Target, a RelE/ParE family toxin from a type II toxin-antitoxin system: MSWAWEYAFGAEEAARTAPTAFLTEVERKAAELVRAAEAQYLQGRSHVGGDPKGGDITVPGGMFTYRIVVRAERVYVVQITHLGF

Starting binder, a 119-residue nanobody: QLQLVESGGGLVQPGGSLRLSCEASGFAVSRNPMYWYRQAPGKQRELVAFIIISGDTQYADSVKGRFTISRDNAKNTVYLQMNSLRPEDTAIYYCVTTDIDGFEVTTYWGKGTPVTVSS

Backbone model:
């Protein structure tokens, strides 16, 4: 419903220069994280205060770092790291 | 204070092997992504390999099958085993990690260990 993902901080600029095939994989995985977060935190507005959640995860071509902010219903991609060239 | 100290670089003949070590302090290698980058003279820095918290690894195509990243959590050390070395592997090799504090991602670089592959 209102759960979504977005690039944040310096990751927006990094995404503008990264290969399209790699970005497709990052964005596909970010959407999966949104669906998982939505299922896990359906009652997140009524839950005890949100602590930052997140981590790093691999995709074909590299990895990205993300944060889950439950009260905002957002998964933020905060850094992408691609295996260059 | 977060520190990364690389060692194990040197001069080696083509086809030879080296193992680089990166001893970390101020954080746990088991809780941070760890990277090896390299920079050859006159070239941009290149990501060579990484290992993430889960233990998953990836490699640049140029080193796949020849280099292996690993970690020893008890020694808080990350390794890069480099086999079948070629002159084009000549570079300064850097150990790198990222630290996440809230939304801030900070990148930490070691000082580097030079590797020269030549006859």
């Amino acid at each position: 419903m209102s759960w979504a993902w977005e690039y944040a901080f310096g990751a927006e600029e990094a995404a503008r220069t990264a290969p399209t095939a790699f970005l497709t994989e990052v964005e596909r995985k970010a959407a999966e994280l949104v669906r998982a977060a939505e299922a896990q935190y359906l009652q997140g507005r009524s839950h005890v205060g949100g602590d930052p959640k997140g981590g790093d995860i691999t995709v074909p071509g590299g990895m990205f770092t993300y944060r889950i902010v439950v009260r905002a219903e957002r998964v933020y991609v905060v850094q992408i790291t691609h295996l260059g060239f | 204070q977060l520190q990364l100290v690389e060692s194990g670089g040197g001069l080696v003949q083509p086809g030879g092997s080296l193992r680089l070590s990166c001893e970390a302090s101020g954080f746990a290698v088991s809780r941070n992504p760890m990277y090896w980058y390299r920079q050859a003279p006159g070239k941009q820095r290149e990501l060579v390999a990484f290992i993430i918290i889960s233990g998953d690894t990836q490699y640049a195509d140029s080193v796949k099958g020849r280099f292996t990243i690993s970690r020893d959590n008890a020694k808080n050390t990350v390794y890069l085993q480099m086999n079948s070395l070629r002159p084009e592997d000549t570079a300064i090799y850097y150990c790198v990690t990222t630290d996440i504090d809230g939304f801030e991602v900070t990148t930490y670089w070691g000082k580097g260990t030079p590797v020269t592959v030549s006859s």

The site lies mostly on the target's beta strands, including Asp56 to Thr58, Met63, Arg67, Tyr76, Val78, Gln79 and Thr81, with loop residues such as Asp51, Gly62 and Leu83 around them. Numbering is sequential along each chain, not an antibody scheme. All structures and binding outcomes here are computed, not measured. Each design is compared with the best so far, called the reference, which is initially the starting nanobody.

The first replacement is Phe50Gln in CDR2, where the phenylalanine rests against the target's Thr58, Gly62, Met63 and Leu83. This variant's affinity is estimated to be far lower than that of the reference. It has no reliable bound pose, but a smaller, polar amide is probably a poor substitute for a ring covering methionine and leucine.

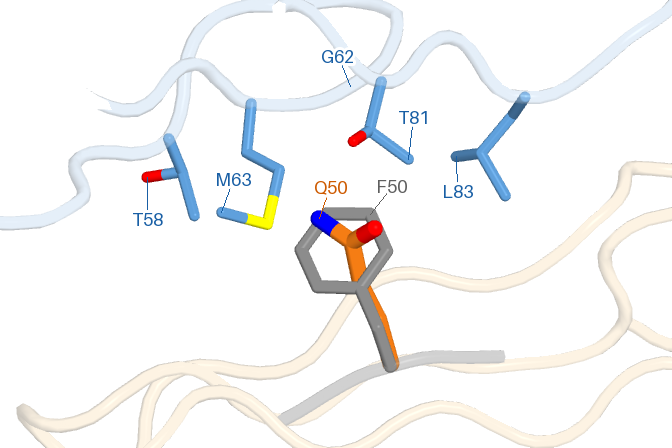
Phe50Gln laid onto the reference pose near target Thr58, Met63 and Leu83, with the old side chain gray, the new one orange and target residues blue. Each close-up shows one of several predicted models, with close polar atoms joined by dashes; a bond that most other predictions lack is treated as absent in the text.

Asp56Ser changes the binder's own Asp56, a CDR2 residue that only grazes target Thr58. All told, the variant is predicted to bind more weakly. Serine grazes the same threonine, so the contacts do not explain the drop.

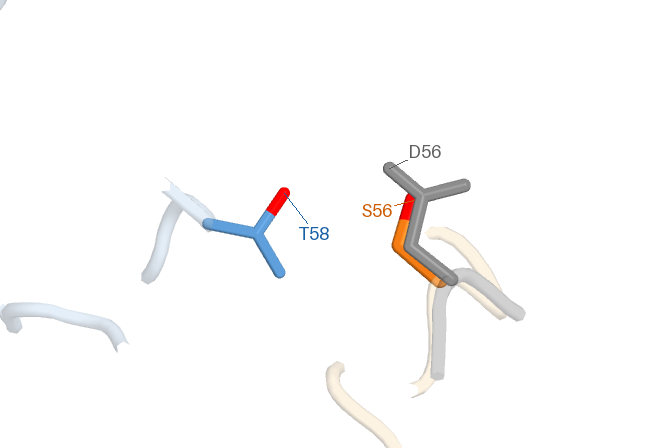
The binder's Asp56Ser beside target Thr58.

Gln58Tyr, also in CDR2, replaces a glutamine that hydrogen-bonds to the target backbone at Val59 and Gly62 and lies against Gly62 and Leu83. Introduced into the binder, it gives a severely compromised predicted affinity. The variant cannot be placed with confidence; the rigid ring may be too bulky for this spot beside the target's loop.

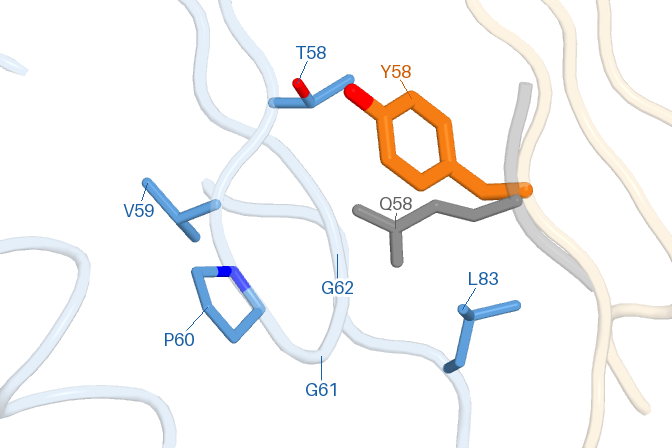
Gln58Tyr laid onto the reference pose, with target Thr58 through Gly62 and Leu83.

Ile100Met/Val105Thr alters two CDR3 residues, which touch target Thr65 and Gln79 respectively. The prediction for the pair is affinity-neutral, and neither is kept. Met100 reaches target Arg67 and Val78 as well as Thr65, and Thr105 adds a hydrogen bond to Gln79. Extra contacts need not pay off, since ordering a flexible chain and stripping water from a hydroxyl both cost energy, though the two replacements could also be cancelling out.

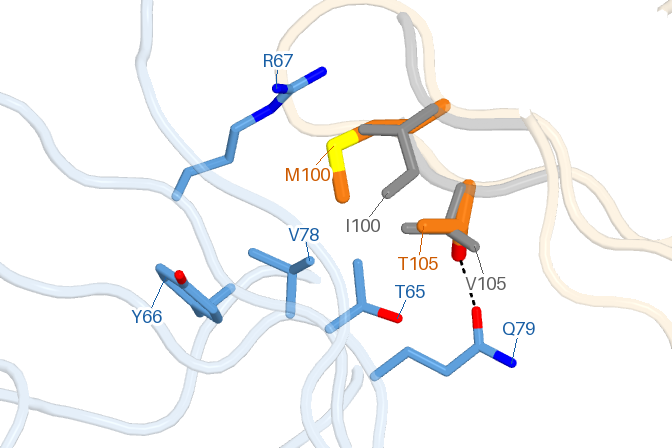
Ile100Met/Val105Thr with target Thr65, Arg67, Val78 and Gln79.

In CDR1, Tyr35Gln exchanges a ring that sits on the target's Met63 and Thr81 for an amide. Affinity is estimated to be lower than the reference's. No trustworthy pose emerges, so the loss of aromatic packing against the methionine is only a likely cause.

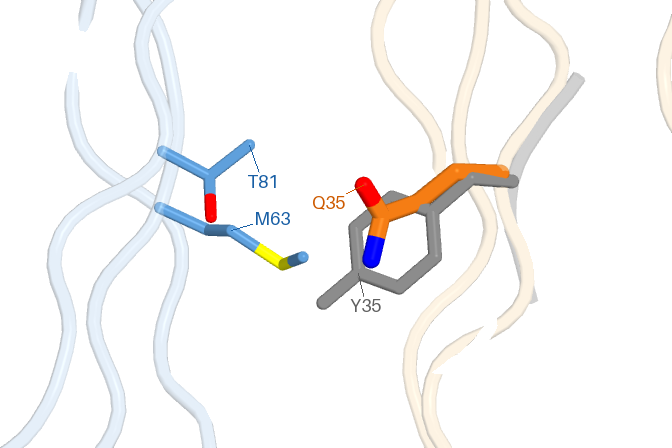
Tyr35Gln with target Met63 and Thr81.

Ile52Asn/Gln58Leu makes two changes in CDR2. Ile52 covers target Asp56, Ile57, Thr58 and Met63, while Gln58 bonds to the backbone of target Val59 and Gly62. Overall, this design is predicted to bind far more weakly, and its position on the target is uncertain. Lost nonpolar packing, lost hydrogen bonds or both could be responsible.

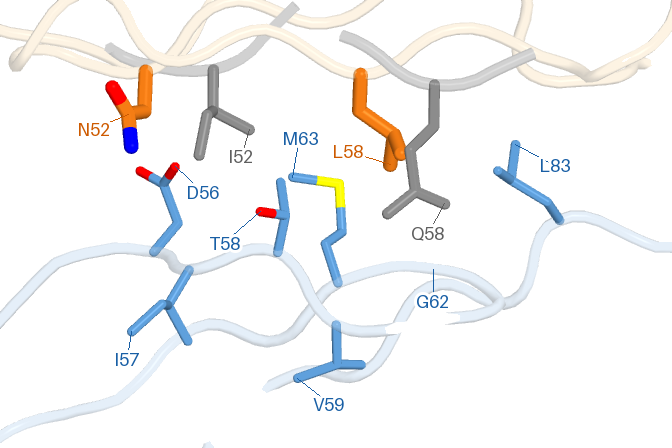
Ile52Asn/Gln58Leu with target Asp56 through Val59, Gly62, Met63 and Leu83.

Phe103Leu replaces a CDR3 ring that contacts the target's Phe9, Arg67, Val69 and Tyr76. With leucine in place, the modelled affinity is improved, and this design becomes the reference. Leu103 keeps target Arg67 and Tyr76, gives up Phe9 and Val69, and picks up Val78. The smaller, branched side chain may settle more snugly against the strands while keeping the contact nonpolar.

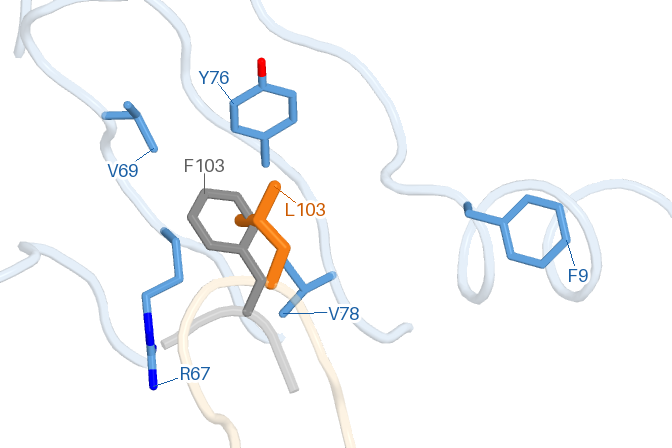
Phe103Leu among target Phe9, Arg67, Val69, Tyr76 and Val78.

On that background, Tyr35Asn revisits the tyrosine over target Met63 and Thr81. The computed verdict is strongly affinity-reducing. Asn35 hardly reaches either residue, and the binder's Val105 loses its contact with target Gln79. Together with the glutamine variant, this suggests that position 35 needs the reach and broad face of a ring.

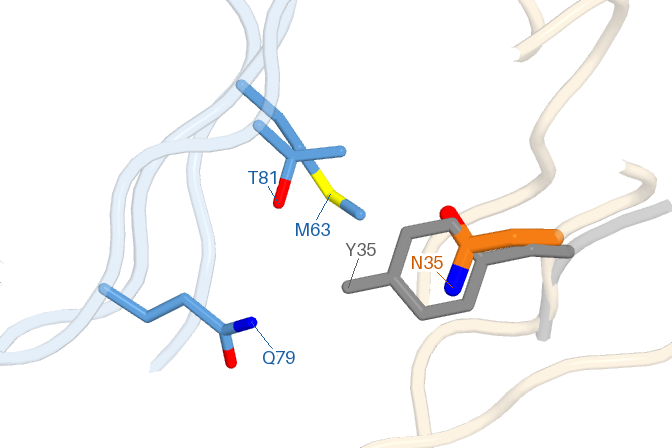
Tyr35Asn with target Met63, Gln79 and Thr81.

Gln58Tyr is now tried with Leu103 present, again replacing the glutamine bonded to the backbone of target Val59 and Gly62. Its estimated affinity falls far below that of the reference. Once more there is no dependable pose, so the change in CDR3 does not seem to make tyrosine any easier to accommodate.

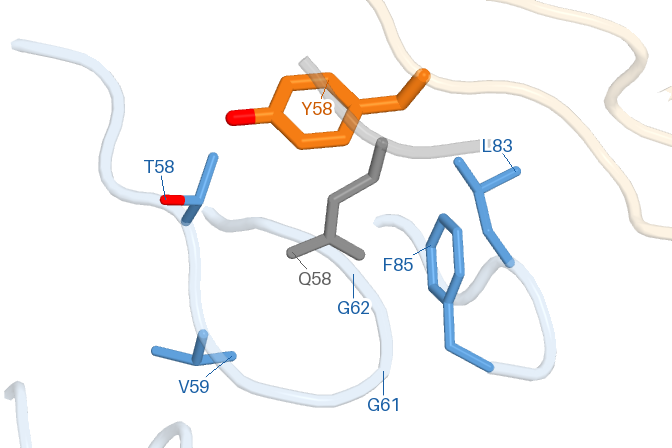
Gln58Tyr near target Val59, Gly61, Gly62, Leu83 and Phe85.

Gln58Met/Ile100Val changes that same glutamine and shortens Ile100, which in the current reference touches target Thr65, Arg67 and Val78. Taken together, the replacements are predicted to strengthen binding, and both are carried forward. Met58 lacks the backbone hydrogen bonds but lies along target Thr58, Gly61, Gly62 and Leu83, while Val100 retains Arg67 and Val78. Flexible, unbranched methionine plausibly follows this glycine-rich surface in a way tyrosine cannot, although neither replacement can be credited alone.

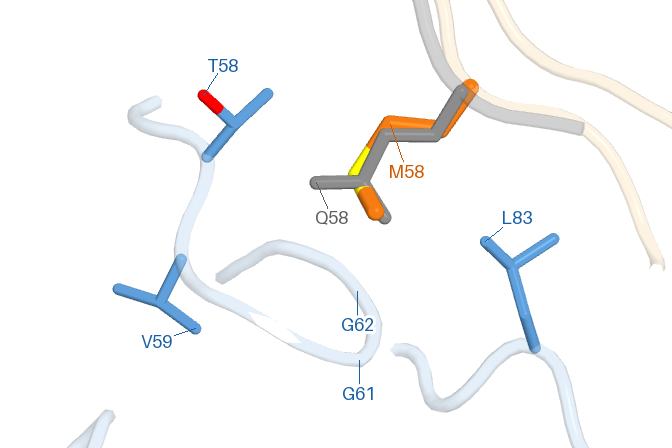
Gln58Met with target Thr58, Val59, Gly61, Gly62 and Leu83.

Val100Thr swaps a methyl for a hydroxyl on the residue touching target Arg67 and Val78. Introduced into the binder, it leaves the predicted affinity about the same, and valine stays. Thr100 holds on to Arg67 but not Val78, which suggests that this particular contact with Val78 contributes little.

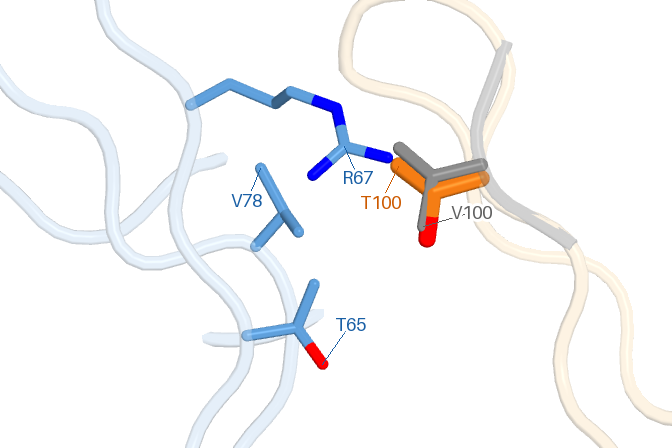
Val100Thr with target Thr65, Arg67 and Val78.

Ile53Pro changes a CDR2 residue that only skims the target's Asp56. It is predicted to be affinity-enhancing and joins the reference. Pro53 sits against that aspartate, and the binder's own Asp56 now both touches and hydrogen-bonds to target Thr58. Proline restricts the backbone, so it may hold CDR2 in a shape that suits this strand, helping a neighbor as well as itself.

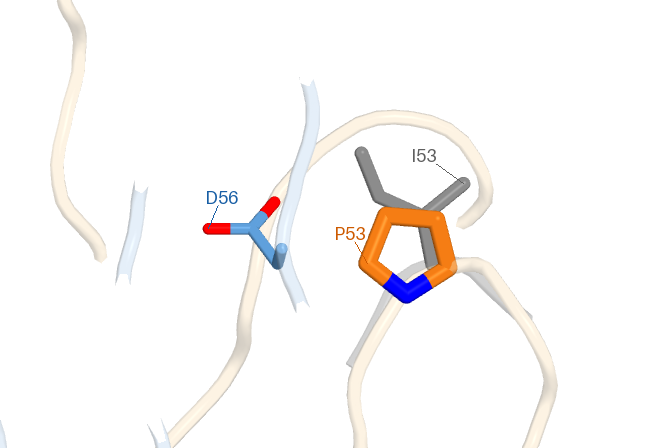
Ile53Pro beside target Asp56.

Arg31Leu/Tyr59Arg replaces a CDR1 arginine that forms a salt bridge with target Asp51, and a CDR2 tyrosine in marginal contact with target Leu83. Affinity is estimated to be close to that of the reference, which is retained. Leu31 has no persistent partner, and Arg59 is as peripheral as the tyrosine. The salt bridge may be worth little, as is common for exposed ones, unless the second replacement offsets its loss.

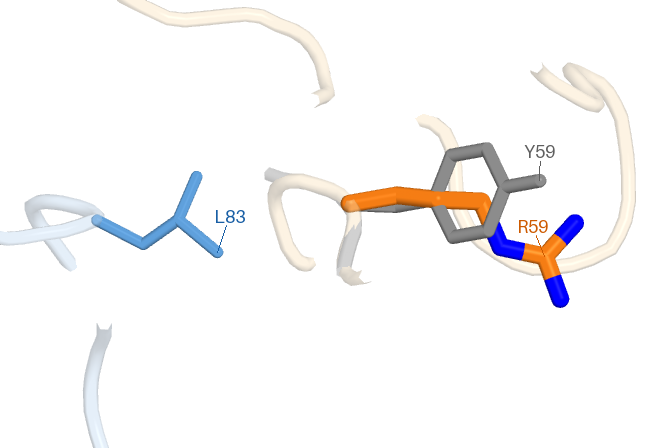
Tyr59Arg beside target Leu83.

Leu103His puts an imidazole where leucine meets the target's Arg67, Tyr76 and Val78. All told, the variant is expected to bind much more weakly. His103 leaves that patch and touches target Phe9 instead, and a new contact between binder Thr98 and target Gln79 does not make up for it. Histidine is more polar than either leucine or phenylalanine, and probably less suited to burial here.

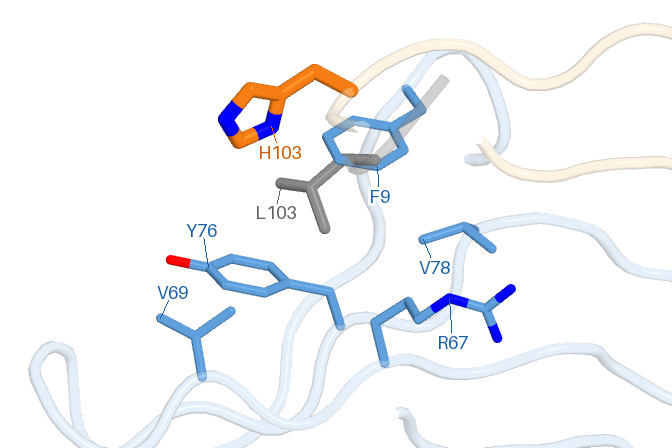
Leu103His among target Phe9, Arg67, Val69, Tyr76 and Val78.

Asp56Ser returns, now that the binder's aspartate hydrogen-bonds to target Thr58 and rests against it. Predicted affinity is essentially conserved, and the reference keeps aspartate. Ser56 makes only glancing contact with the threonine. The contacts do not explain why serine is tolerated here but costly earlier, a reminder that a replacement's effect can depend on its background.

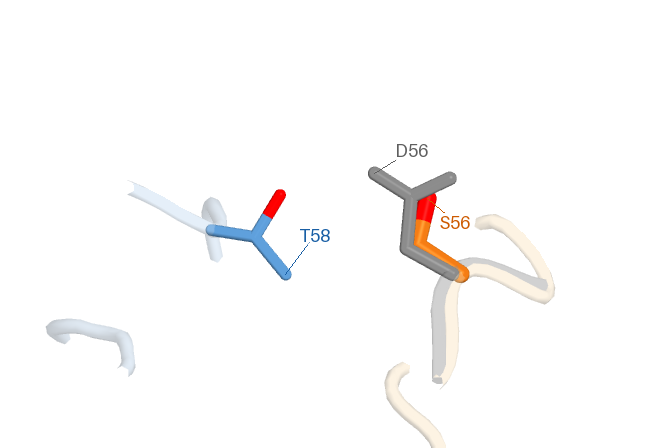
The binder's Asp56Ser with target Thr58.

Ile52Ser changes the CDR2 side chain spanning target Asp56, Ile57, Thr58 and Met63. The prediction is sharply affinity-reducing. Ser52 scarcely reaches Thr58 and Met63, and the loss spreads: binder Pro33 comes off target Asp56, and binder Phe50 and Met58 come off target Thr58. New hydrogen bonds from binder Tyr35 and Thr98 to target Thr81 and Gln79, respectively, do not compensate. Ile52 appears to seat the residues around it, which would also fit the earlier result for the pair containing Asn52.

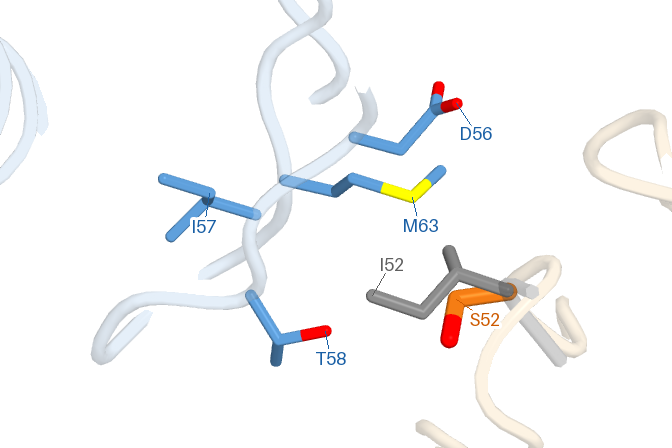
Ile52Ser with target Asp56, Ile57, Thr58 and Met63.

Pro33Tyr/Val105Asn replaces a CDR1 proline lying on target Asp56 and Met63, and a CDR3 valine lying on target Val78 and Gln79. The variant's affinity is estimated to be far lower than the reference's, and no convincing bound arrangement is found. Tyrosine may crowd a space that fits proline, or asparagine may spoil a nonpolar contact; this design cannot separate the two.

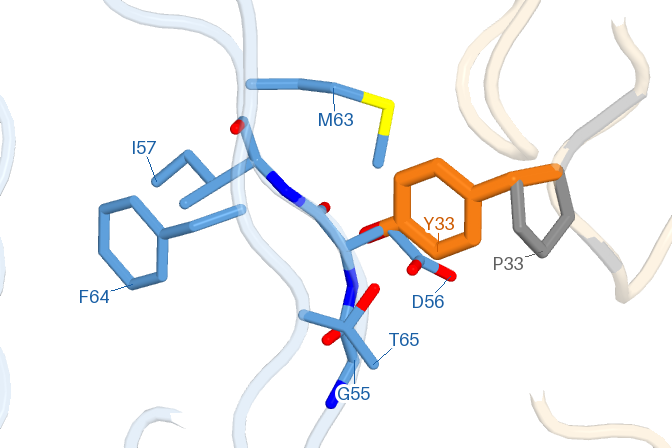
Pro33Tyr laid onto the reference pose, with target Gly55 through Ile57 and Met63 through Thr65.

Phe50Tyr adds a hydroxyl to the ring that covers target Thr58, Gly62, Met63 and Leu83. On balance, it is predicted to bind more weakly. Tyr50 gains a hydrogen bond to the backbone of target Gly62 but loses Thr58. Meanwhile, binder Tyr35 loses target Met63, and binder Ile52 loses both Thr58 and Met63. Making room for the hydroxyl seems to cost more in neighboring packing than the bond returns.

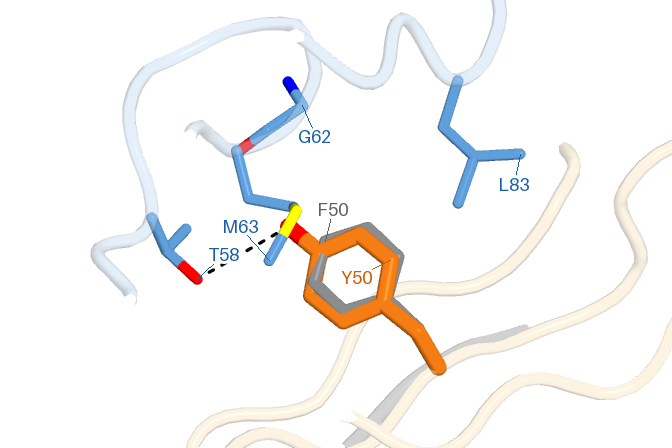
Phe50Tyr with target Thr58, Gly62, Met63 and Leu83.

The best design of the series carries Ile53Pro/Gln58Met/Ile100Val/Phe103Leu and is predicted to bind far more strongly than the start: QLQLVESGGGLVQPGGSLRLSCEASGFAVSRNPMYWYRQAPGKQRELVAFIIPSGDTMYADSVKGRFTISRDNAKNTVYLQMNSLRPEDTAIYYCVTTDVDGLEVTTYWGKGTPVTVSS

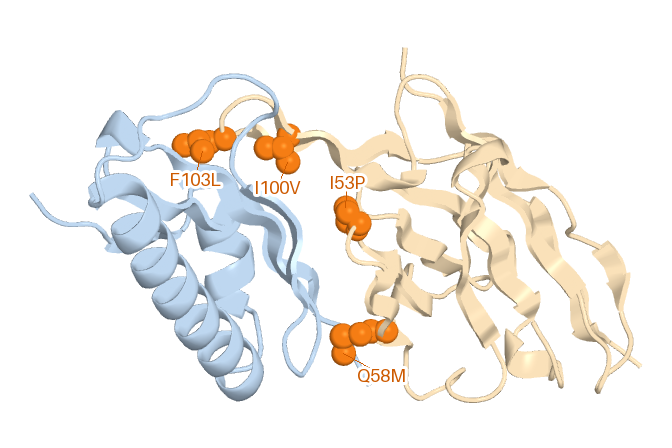
The final complex, with the target pale blue, the binder pale orange and Ile53Pro/Gln58Met/Ile100Val/Phe103Leu as orange spheres.

Against this target, the predictions favor close, largely nonpolar packing on two patches. The first, around target Thr58, Gly62, Met63 and Leu83, is carried by the binder's Tyr35, Phe50 and Ile52. It favors a ring at 35, a ring without a hydroxyl at 50 and a sizeable aliphatic side chain at 52, supported by proline at 53. Flexible methionine is favored at 58, at least alongside Val100, while tyrosine there is strongly disfavored. The second patch, around target Arg67, Tyr76 and Val78, prefers leucine at binder position 103 to phenylalanine, and greatly prefers it to histidine.

Binder position 100 is more forgiving, and so apparently are 31 and 59. Pro33 and Val105 are best left alone, though they are only shown to matter as a pair. Above all, the predictions argue against putting small or polar side chains in the packed core, and against accepting a new hydrogen bond at the price of the packing around it.